User: The target is a recombinase from unclassified Acidithiobacillales.

Target sequence: MVGKTAPIKVSHRQRFKIIKEAIGCLPCACVGYLDVHTSIEHVTDAGRRLEGEHDATIGLCAWHHFGTCHPGRTRQWMSGEFGPSLAWGRRVFEEHFGDEVTVLLPLQDLVIGWYLESPWPDYTMPRNIARKLRIEWIELNHAYTTRSSEA

Starting minibinder: MKYAKGLKVKKEEHQTKKGIFTEEFYFDKKDNLKLYVLTLKKRKYYIFFYKNGRIKAIRMEKV

Here is the predicted structure of the unmutated complex.
Amino acid sequence: MVGKTAPIKVSHRQRFKIIKEAIGCLPCACVGYLDVHTSIEHVTDAGRRLEGEHDATIGLCAWHHFGTCHPGRTRQWMSGEFGPSLAWGRRVFEEHFGDEVTVLLPLQDLVIGWYLESPWPDYTMPRNIARKLRIEWIELNHAYTTRSSEA
Amino acid sequence: MKYAKGLKVKKEEHQTKKGIFTEEFYFDKKDNLKLYVLTLKKRKYYIFFYKNGRIKAIRMEKV
Repeated sequence: MVGKTAPIKVSHRQRFKIIKEAIGCLPCACVGYLDVHTSIEHVTDAGRRLEGEHDATIGLCAWHHFGTCHPGRTRQWMSGEFGPSLAWGRRVFEEHFGDEVTVLLPLQDLVIGWYLESPWPDYTMPRNIARKLRIEWIELNHAYTTRSSEA
Repeated sequence: MKYAKGLKVKKEEHQTKKGIFTEEFYFDKKDNLKLYVLTLKKRKYYIFFYKNGRIKAIRMEKV
């Protein structure tokens, strides 16, 4: 119980809401399909959850997350239309969309940050906090070197 | 690039420990952000906005 899953904070609930309601599946968005129904993927580095695990999340649809094809479509057709699924090979997925840890996670944070910096009635956060998160995003681009080879 | 026609442009370059990334901000004449372009690790990510600031579309291309 304690030490395995961090508590969900208010900011995490807001993050998940923005992902599910405004952005959708991030790889789908990258190929031109915004607001595709999505689940929350907890990004890992070499099988380990990152510090602040609920902040290390991106939206992935059933295809990109689990390899589930649309009705009547083959994996080839899905891959051609939406790009590769993470389920069928992390390396190929990351060669196409960028590394989950160093590219996609920061991209997710950036997109969320734009909603947090907007004068939206439903999504408010002080701009200095959103700007700080963006700066931290830039710094984290290289900060995920864990001792996974030994741990 | 054709998405930027007729827009005001602000470009920023950021040096990090992992290399350089660039940001480009494209505003209409009323200073509404219309397009944001991130260049990172040989990819460009385009984020298009409605006038009210909500995201209209995202695109990616390899560079």

Model: Every structure and outcome here is a computer prediction, not a laboratory measurement.

User: What happens with leucine in place of the binder's Lys17, glutamine in place of Lys18 and tyrosine in place of Arg43?

Model: Both loop lysines touch target His142, while Arg43, on strand 4, hydrogen-bonds to the backbone of target Glu94, Glu95 and His96. The mutant ranks worse. It has no reliable placement, perhaps because tyrosine cannot reproduce those bonds.

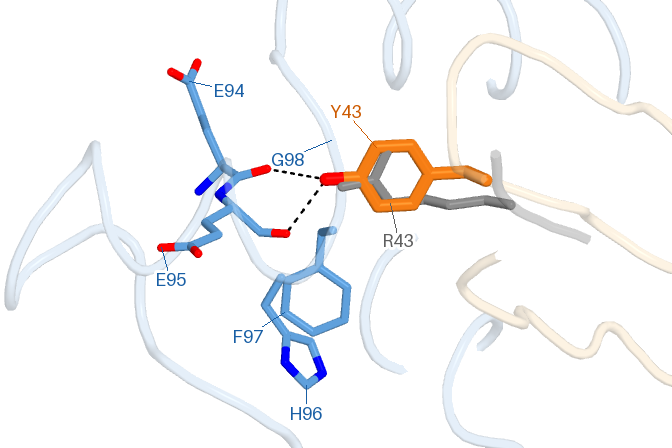
Tyrosine (orange) in place of Arg43 (gray), near target Glu94 to Gly98 (blue). Each close-up shows one of several predicted models, with close polar atoms joined by dashes; the discussion ignores those that don't recur across predictions.

User: And isoleucine in place of Arg43, with leucine in place of Ile55?

Model: Loop residue Ile55 touches target Leu34, Val111 and Tyr115. The pair is predicted to be harmful. Placement is uncertain, and isoleucine's side chain cannot supply arginine's hydrogen bonds.

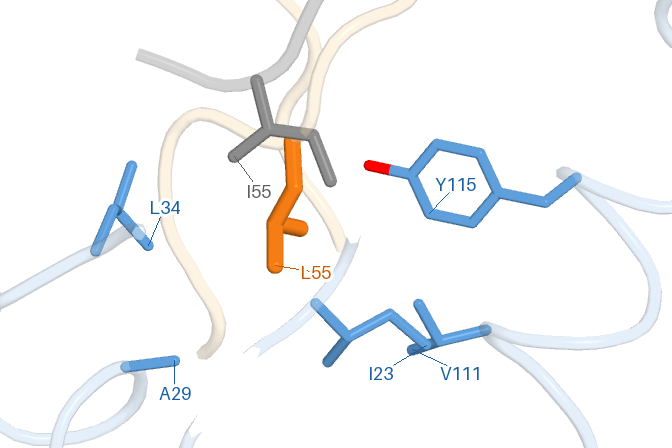
Leucine in place of Ile55, near target Leu34, Val111 and Tyr115.

User: What about histidine in place of Lys17, isoleucine in place of Tyr36 and leucine in place of Arg54?

Model: Tyr36, on strand 3, meets target Leu110, and loop residue Arg54 meets target Trp120. These swaps are predicted to destabilize the complex. No dependable structure shows why.

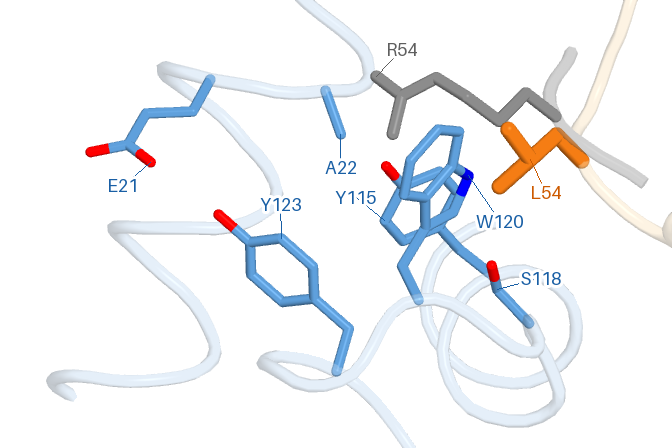
Leucine in place of Arg54, near target Trp120.

User: Phenylalanine in place of both Leu33 and Asn52?

Model: Both sit in loops, Leu33 against target Trp114 and Asn52 grazing target Trp120. The change is predicted to be neutral and is not kept. Each ring rests on the corresponding tryptophan, apparently adding little.

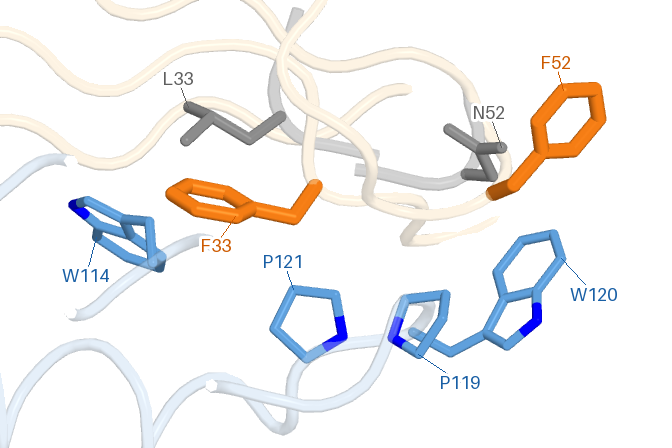
Phenylalanines in place of Leu33 and Asn52, near target Trp114 and Trp120.

User: Proline in place of Arg43, isoleucine in place of Arg54 and leucine in place of Ile55?

Model: The originals touch target Phe97, Trp120 and Val111, respectively. This mutant is inferior by the score. Its position is unresolved; proline removes side-chain hydrogen bonding and may distort the strand.

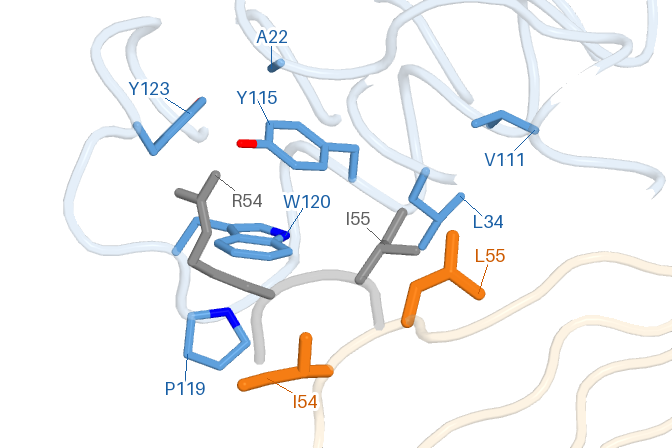
Isoleucine in place of Arg54 and leucine in place of Ile55, near target Tyr115 and Trp120.

User: How about alanine in place of Leu33 and valine in place of Ile47?

Model: Leu33 touches target Trp114, and Ile47, on strand 4, just reaches target Val111. The pair is predicted to be deleterious. No clear arrangement emerges, possibly because smaller side chains bury less nonpolar surface.

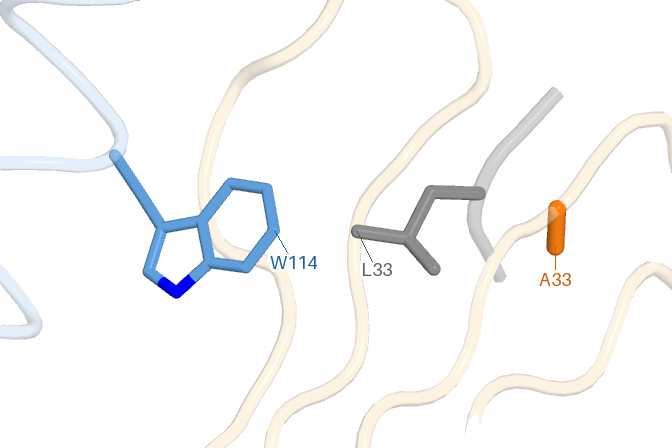
Alanine in place of Leu33, overlaid on the parent's pose near target Trp114.

User: Tyrosine in place of Leu40 and phenylalanine in place of Ile47?

Model: Leu40, on strand 3, touches target Val103, while Ile47 skims target Val111. The mutant ranks far better and becomes the parent sequence. The binder shifts: Tyr40 keeps the Val103 contact, Phe47 meets target Leu107, and Ile55 and Ile58 reach target Ile23. Larger rings probably fill this hydrophobic surface better, though neither swap is tested alone.

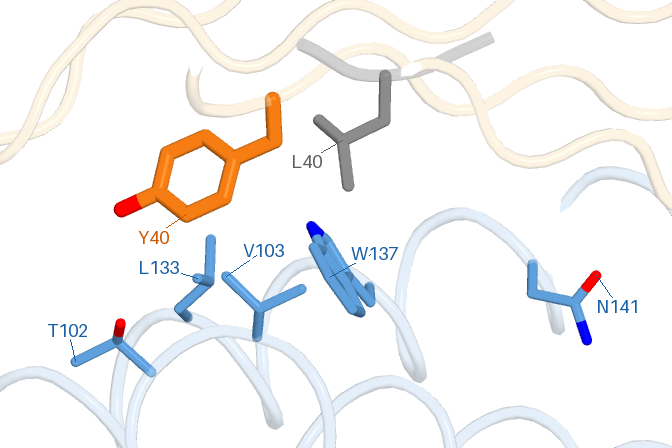
Tyrosine in place of Leu40, near target Val103 and Trp137.

User: Threonine in place of Glu12, phenylalanine in place of Tyr45 and tyrosine in place of Ile58?

Model: Glu12 has no stable contact. Tyr45, on strand 4, hydrogen-bonds to target Phe97's backbone, and Ile58, on strand 5, touches target Ile23, Ala29 and Leu34. The swaps are predicted to be very harmful. Placement becomes unreliable, plausibly from the missing hydroxyl or crowding at position 58.

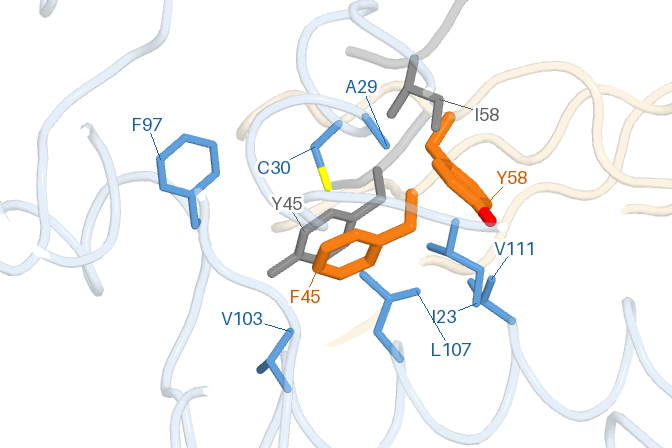
Phenylalanine in place of Tyr45 and tyrosine in place of Ile58, near target Phe97 and Ala29.

User: What of phenylalanine in place of Leu38, isoleucine in place of Lys41 and leucine in place of Arg43?

Model: Leu38, on strand 3, touches target Trp137, loop residue Lys41 hydrogen-bonds to target Thr102, and Arg43 holds the target backbone. This ranks far worse. No trustworthy pose appears, perhaps because two hydrogen-bonding side chains are gone.

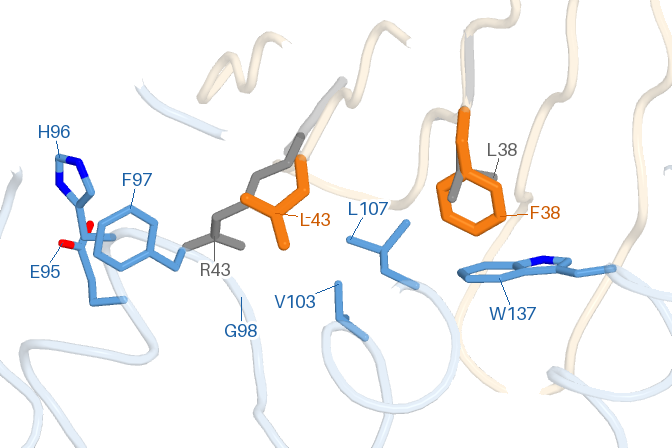
Phenylalanine in place of Leu38 and leucine in place of Arg43, overlaid on the parent's pose near target Trp137 and His96.

User: Histidine in place of Arg43, glycine in place of Ala57 and methionine in place of Ile58?

Model: Arg43 bonds to the target backbone, Ala57 brushes target Leu34, and Ile58 lies against target Ile23, Ala29 and Leu34. Predicted to be beneficial, this becomes the parent sequence. In a shifted pose, His43 bonds to the backbone of target Glu95 and His96, while Met58 contacts target Leu26, Ala29 and Cys30. Histidine seems to preserve the polar anchor, and flexible methionine may suit that target helix.

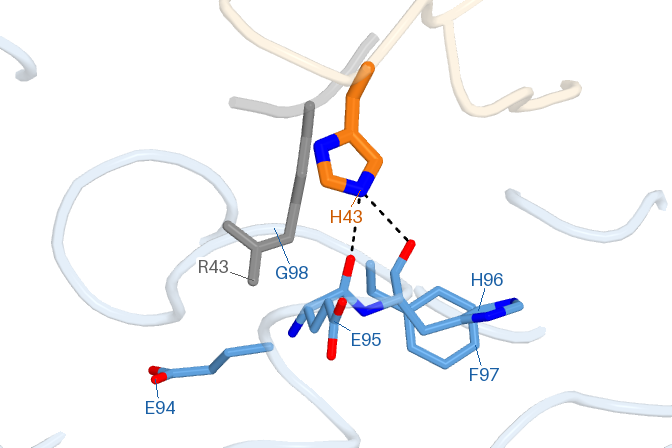
Histidine in place of Arg43, near target Glu95, His96 and Phe97.

User: Glutamine in place of Lys18, tyrosine in place of Asn52 and aspartate in place of Met60?

Model: Lys18 and Asn52 make little contact, but Met60, on strand 5, nestles against target Cys30, His96 and Phe97. The swaps are predicted to destabilize the complex greatly. The binder finds no convincing position, likely because this patch disfavors a buried charge.

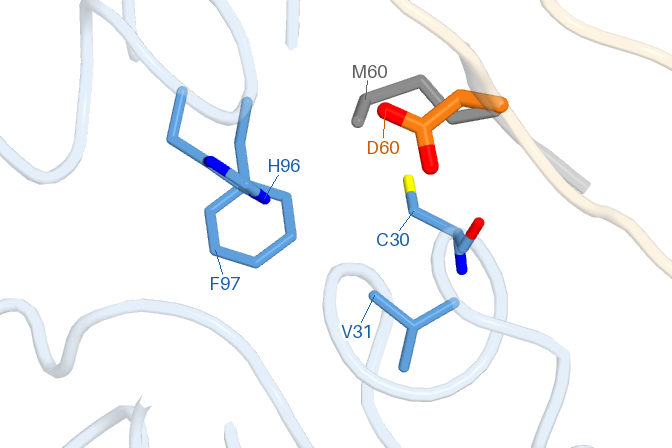
Aspartate in place of Met60, overlaid on the parent's pose near target Cys30 and Phe97.

User: And proline in place of Val9, glutamine in place of His43 and leucine in place of Ile55?

Model: Val9, on strand 1, has no lasting contact, His43 bonds to target Glu95 and His96, and Ile55 touches target Ile23, Val111 and Trp114. By the score, the mutant is far inferior. The binder moves, Gln43 keeps only the His96 bond, and Leu55 meets target Leu34 instead. Lost packing or a proline-strained strand could be responsible.

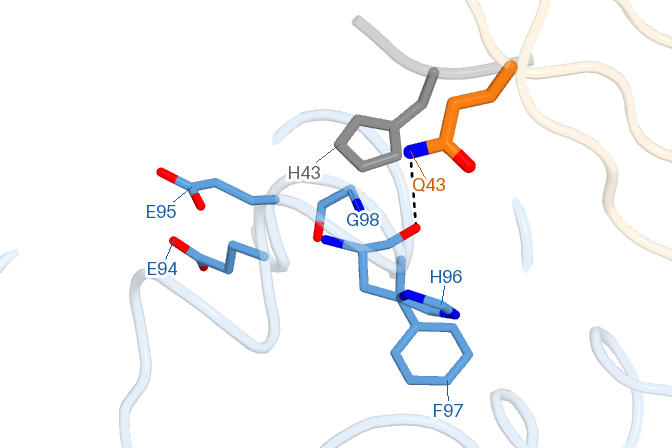
Glutamine in place of His43, near target Glu95 and His96.

User: Arginine in place of Asp31 and valine in place of Lys56?

Model: Loop residue Asp31 forms a salt bridge with target Arg127, and Lys56, on strand 5, grazes target Leu34. The mutant ranks worse. After a shift, Val56 touches target Leu133, but Arg31 has no steady partner, suggesting that the charge reversal is costly.

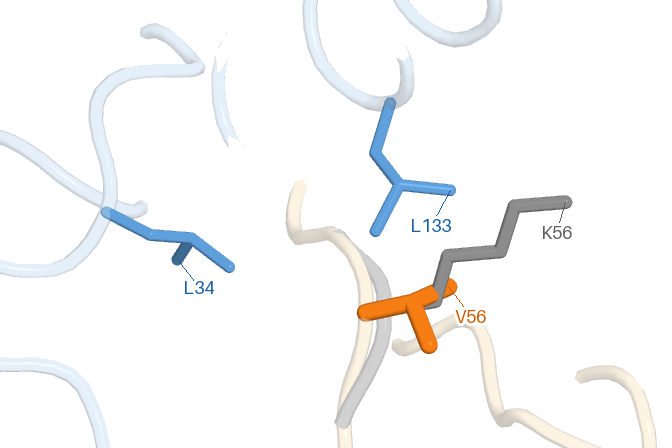
Valine in place of Lys56, near target Leu34 and Leu133, with the parent overlaid on the new pose.

User: Valine in place of Thr16 and isoleucine in place of Phe27?

Model: Thr16, on strand 1, lacks a steady partner, and Phe27, on strand 2, skims target Arg127. The swaps are predicted to be harmless but are not kept. Val16 just reaches target Asn141 and Ile27 makes no stable contact, so both seem peripheral.

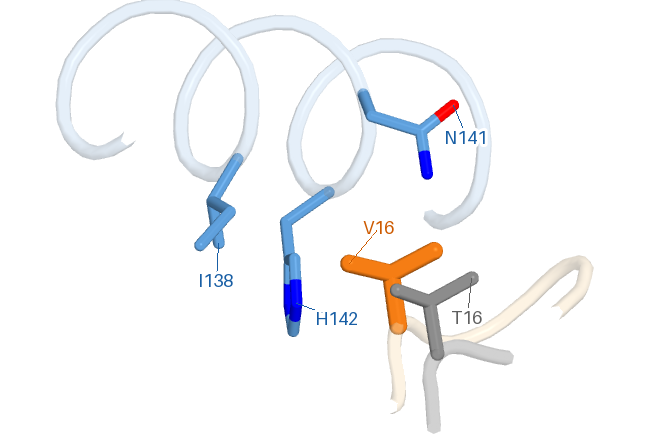
Valine in place of Thr16, near target Asn141.

User: How about glutamate in place of Val9, alanine in place of Gly57 and isoleucine in place of Val63?

Model: Neither valine contacts the target consistently, and Gly57, on strand 5, brushes target Leu34. The mutant is superior by the score and becomes the parent sequence. The pose shifts, bringing Lys62 onto target His96 and breaking Glu23's salt bridge with target Arg134. The swapped residues gain no contacts that explain the improvement.

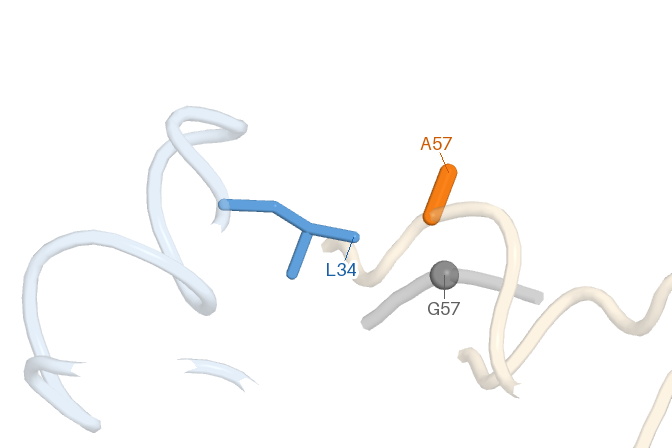
Alanine in place of Gly57, near target Leu34.

User: Methionine in place of Phe25, isoleucine in place of Tyr40 and lysine in place of Arg59?

Model: Phe25, on strand 2, has no steady contact, Tyr40 touches target Val103, and Arg59, on strand 5, meets target Gly32. The mutant ranks about the same, so the parent sequence stays. With the binder shifted, Ile40 touches target Val103 and Trp137, and Lys59 grazes target Ala29 and Cys30. Position 40 apparently needs no ring.

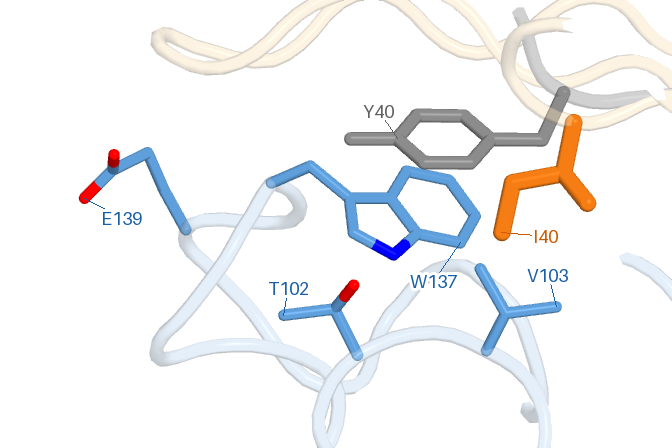
Isoleucine in place of Tyr40, near target Val103 and Trp137.

User: Which design is best overall, and what does this target want?

Model: The best design is: MKYAKGLKEKKEEHQTKKGIFTEEFYFDKKDNLKLYVLTYKKHKYYFFFYKNGRIKAMRMEKI

It ranks far better than the start and carries Glu9, Tyr40, His43, Phe47, Met58 and Ile63.

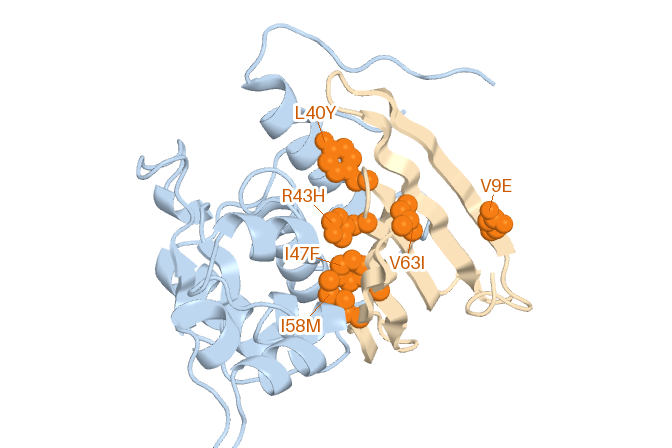
The final complex, with the target pale blue, the binder pale orange and changed side chains as orange spheres.

The predictions favor a hydrophobic binder face centered on strands 4 and 5. Tyr45, Phe47 and Phe49, helped by Tyr36, Ile55 and a bulky residue at 40, cover target Val103, Leu107, Val111 and Trp114. Methionines at 58 and 60 flank target Cys30. Hydrogen-bond donors at 43 (histidine or arginine) and 45 (tyrosine) engage the target backbone from Glu95 to Phe97.

They disfavor nonpolar residues, tyrosine or glutamine at binder position 43, phenylalanine at 45, leucine at 55, tyrosine at 58, aspartate at 60 and arginine at 31. Every mutant combines swaps, so these individual preferences remain inferences.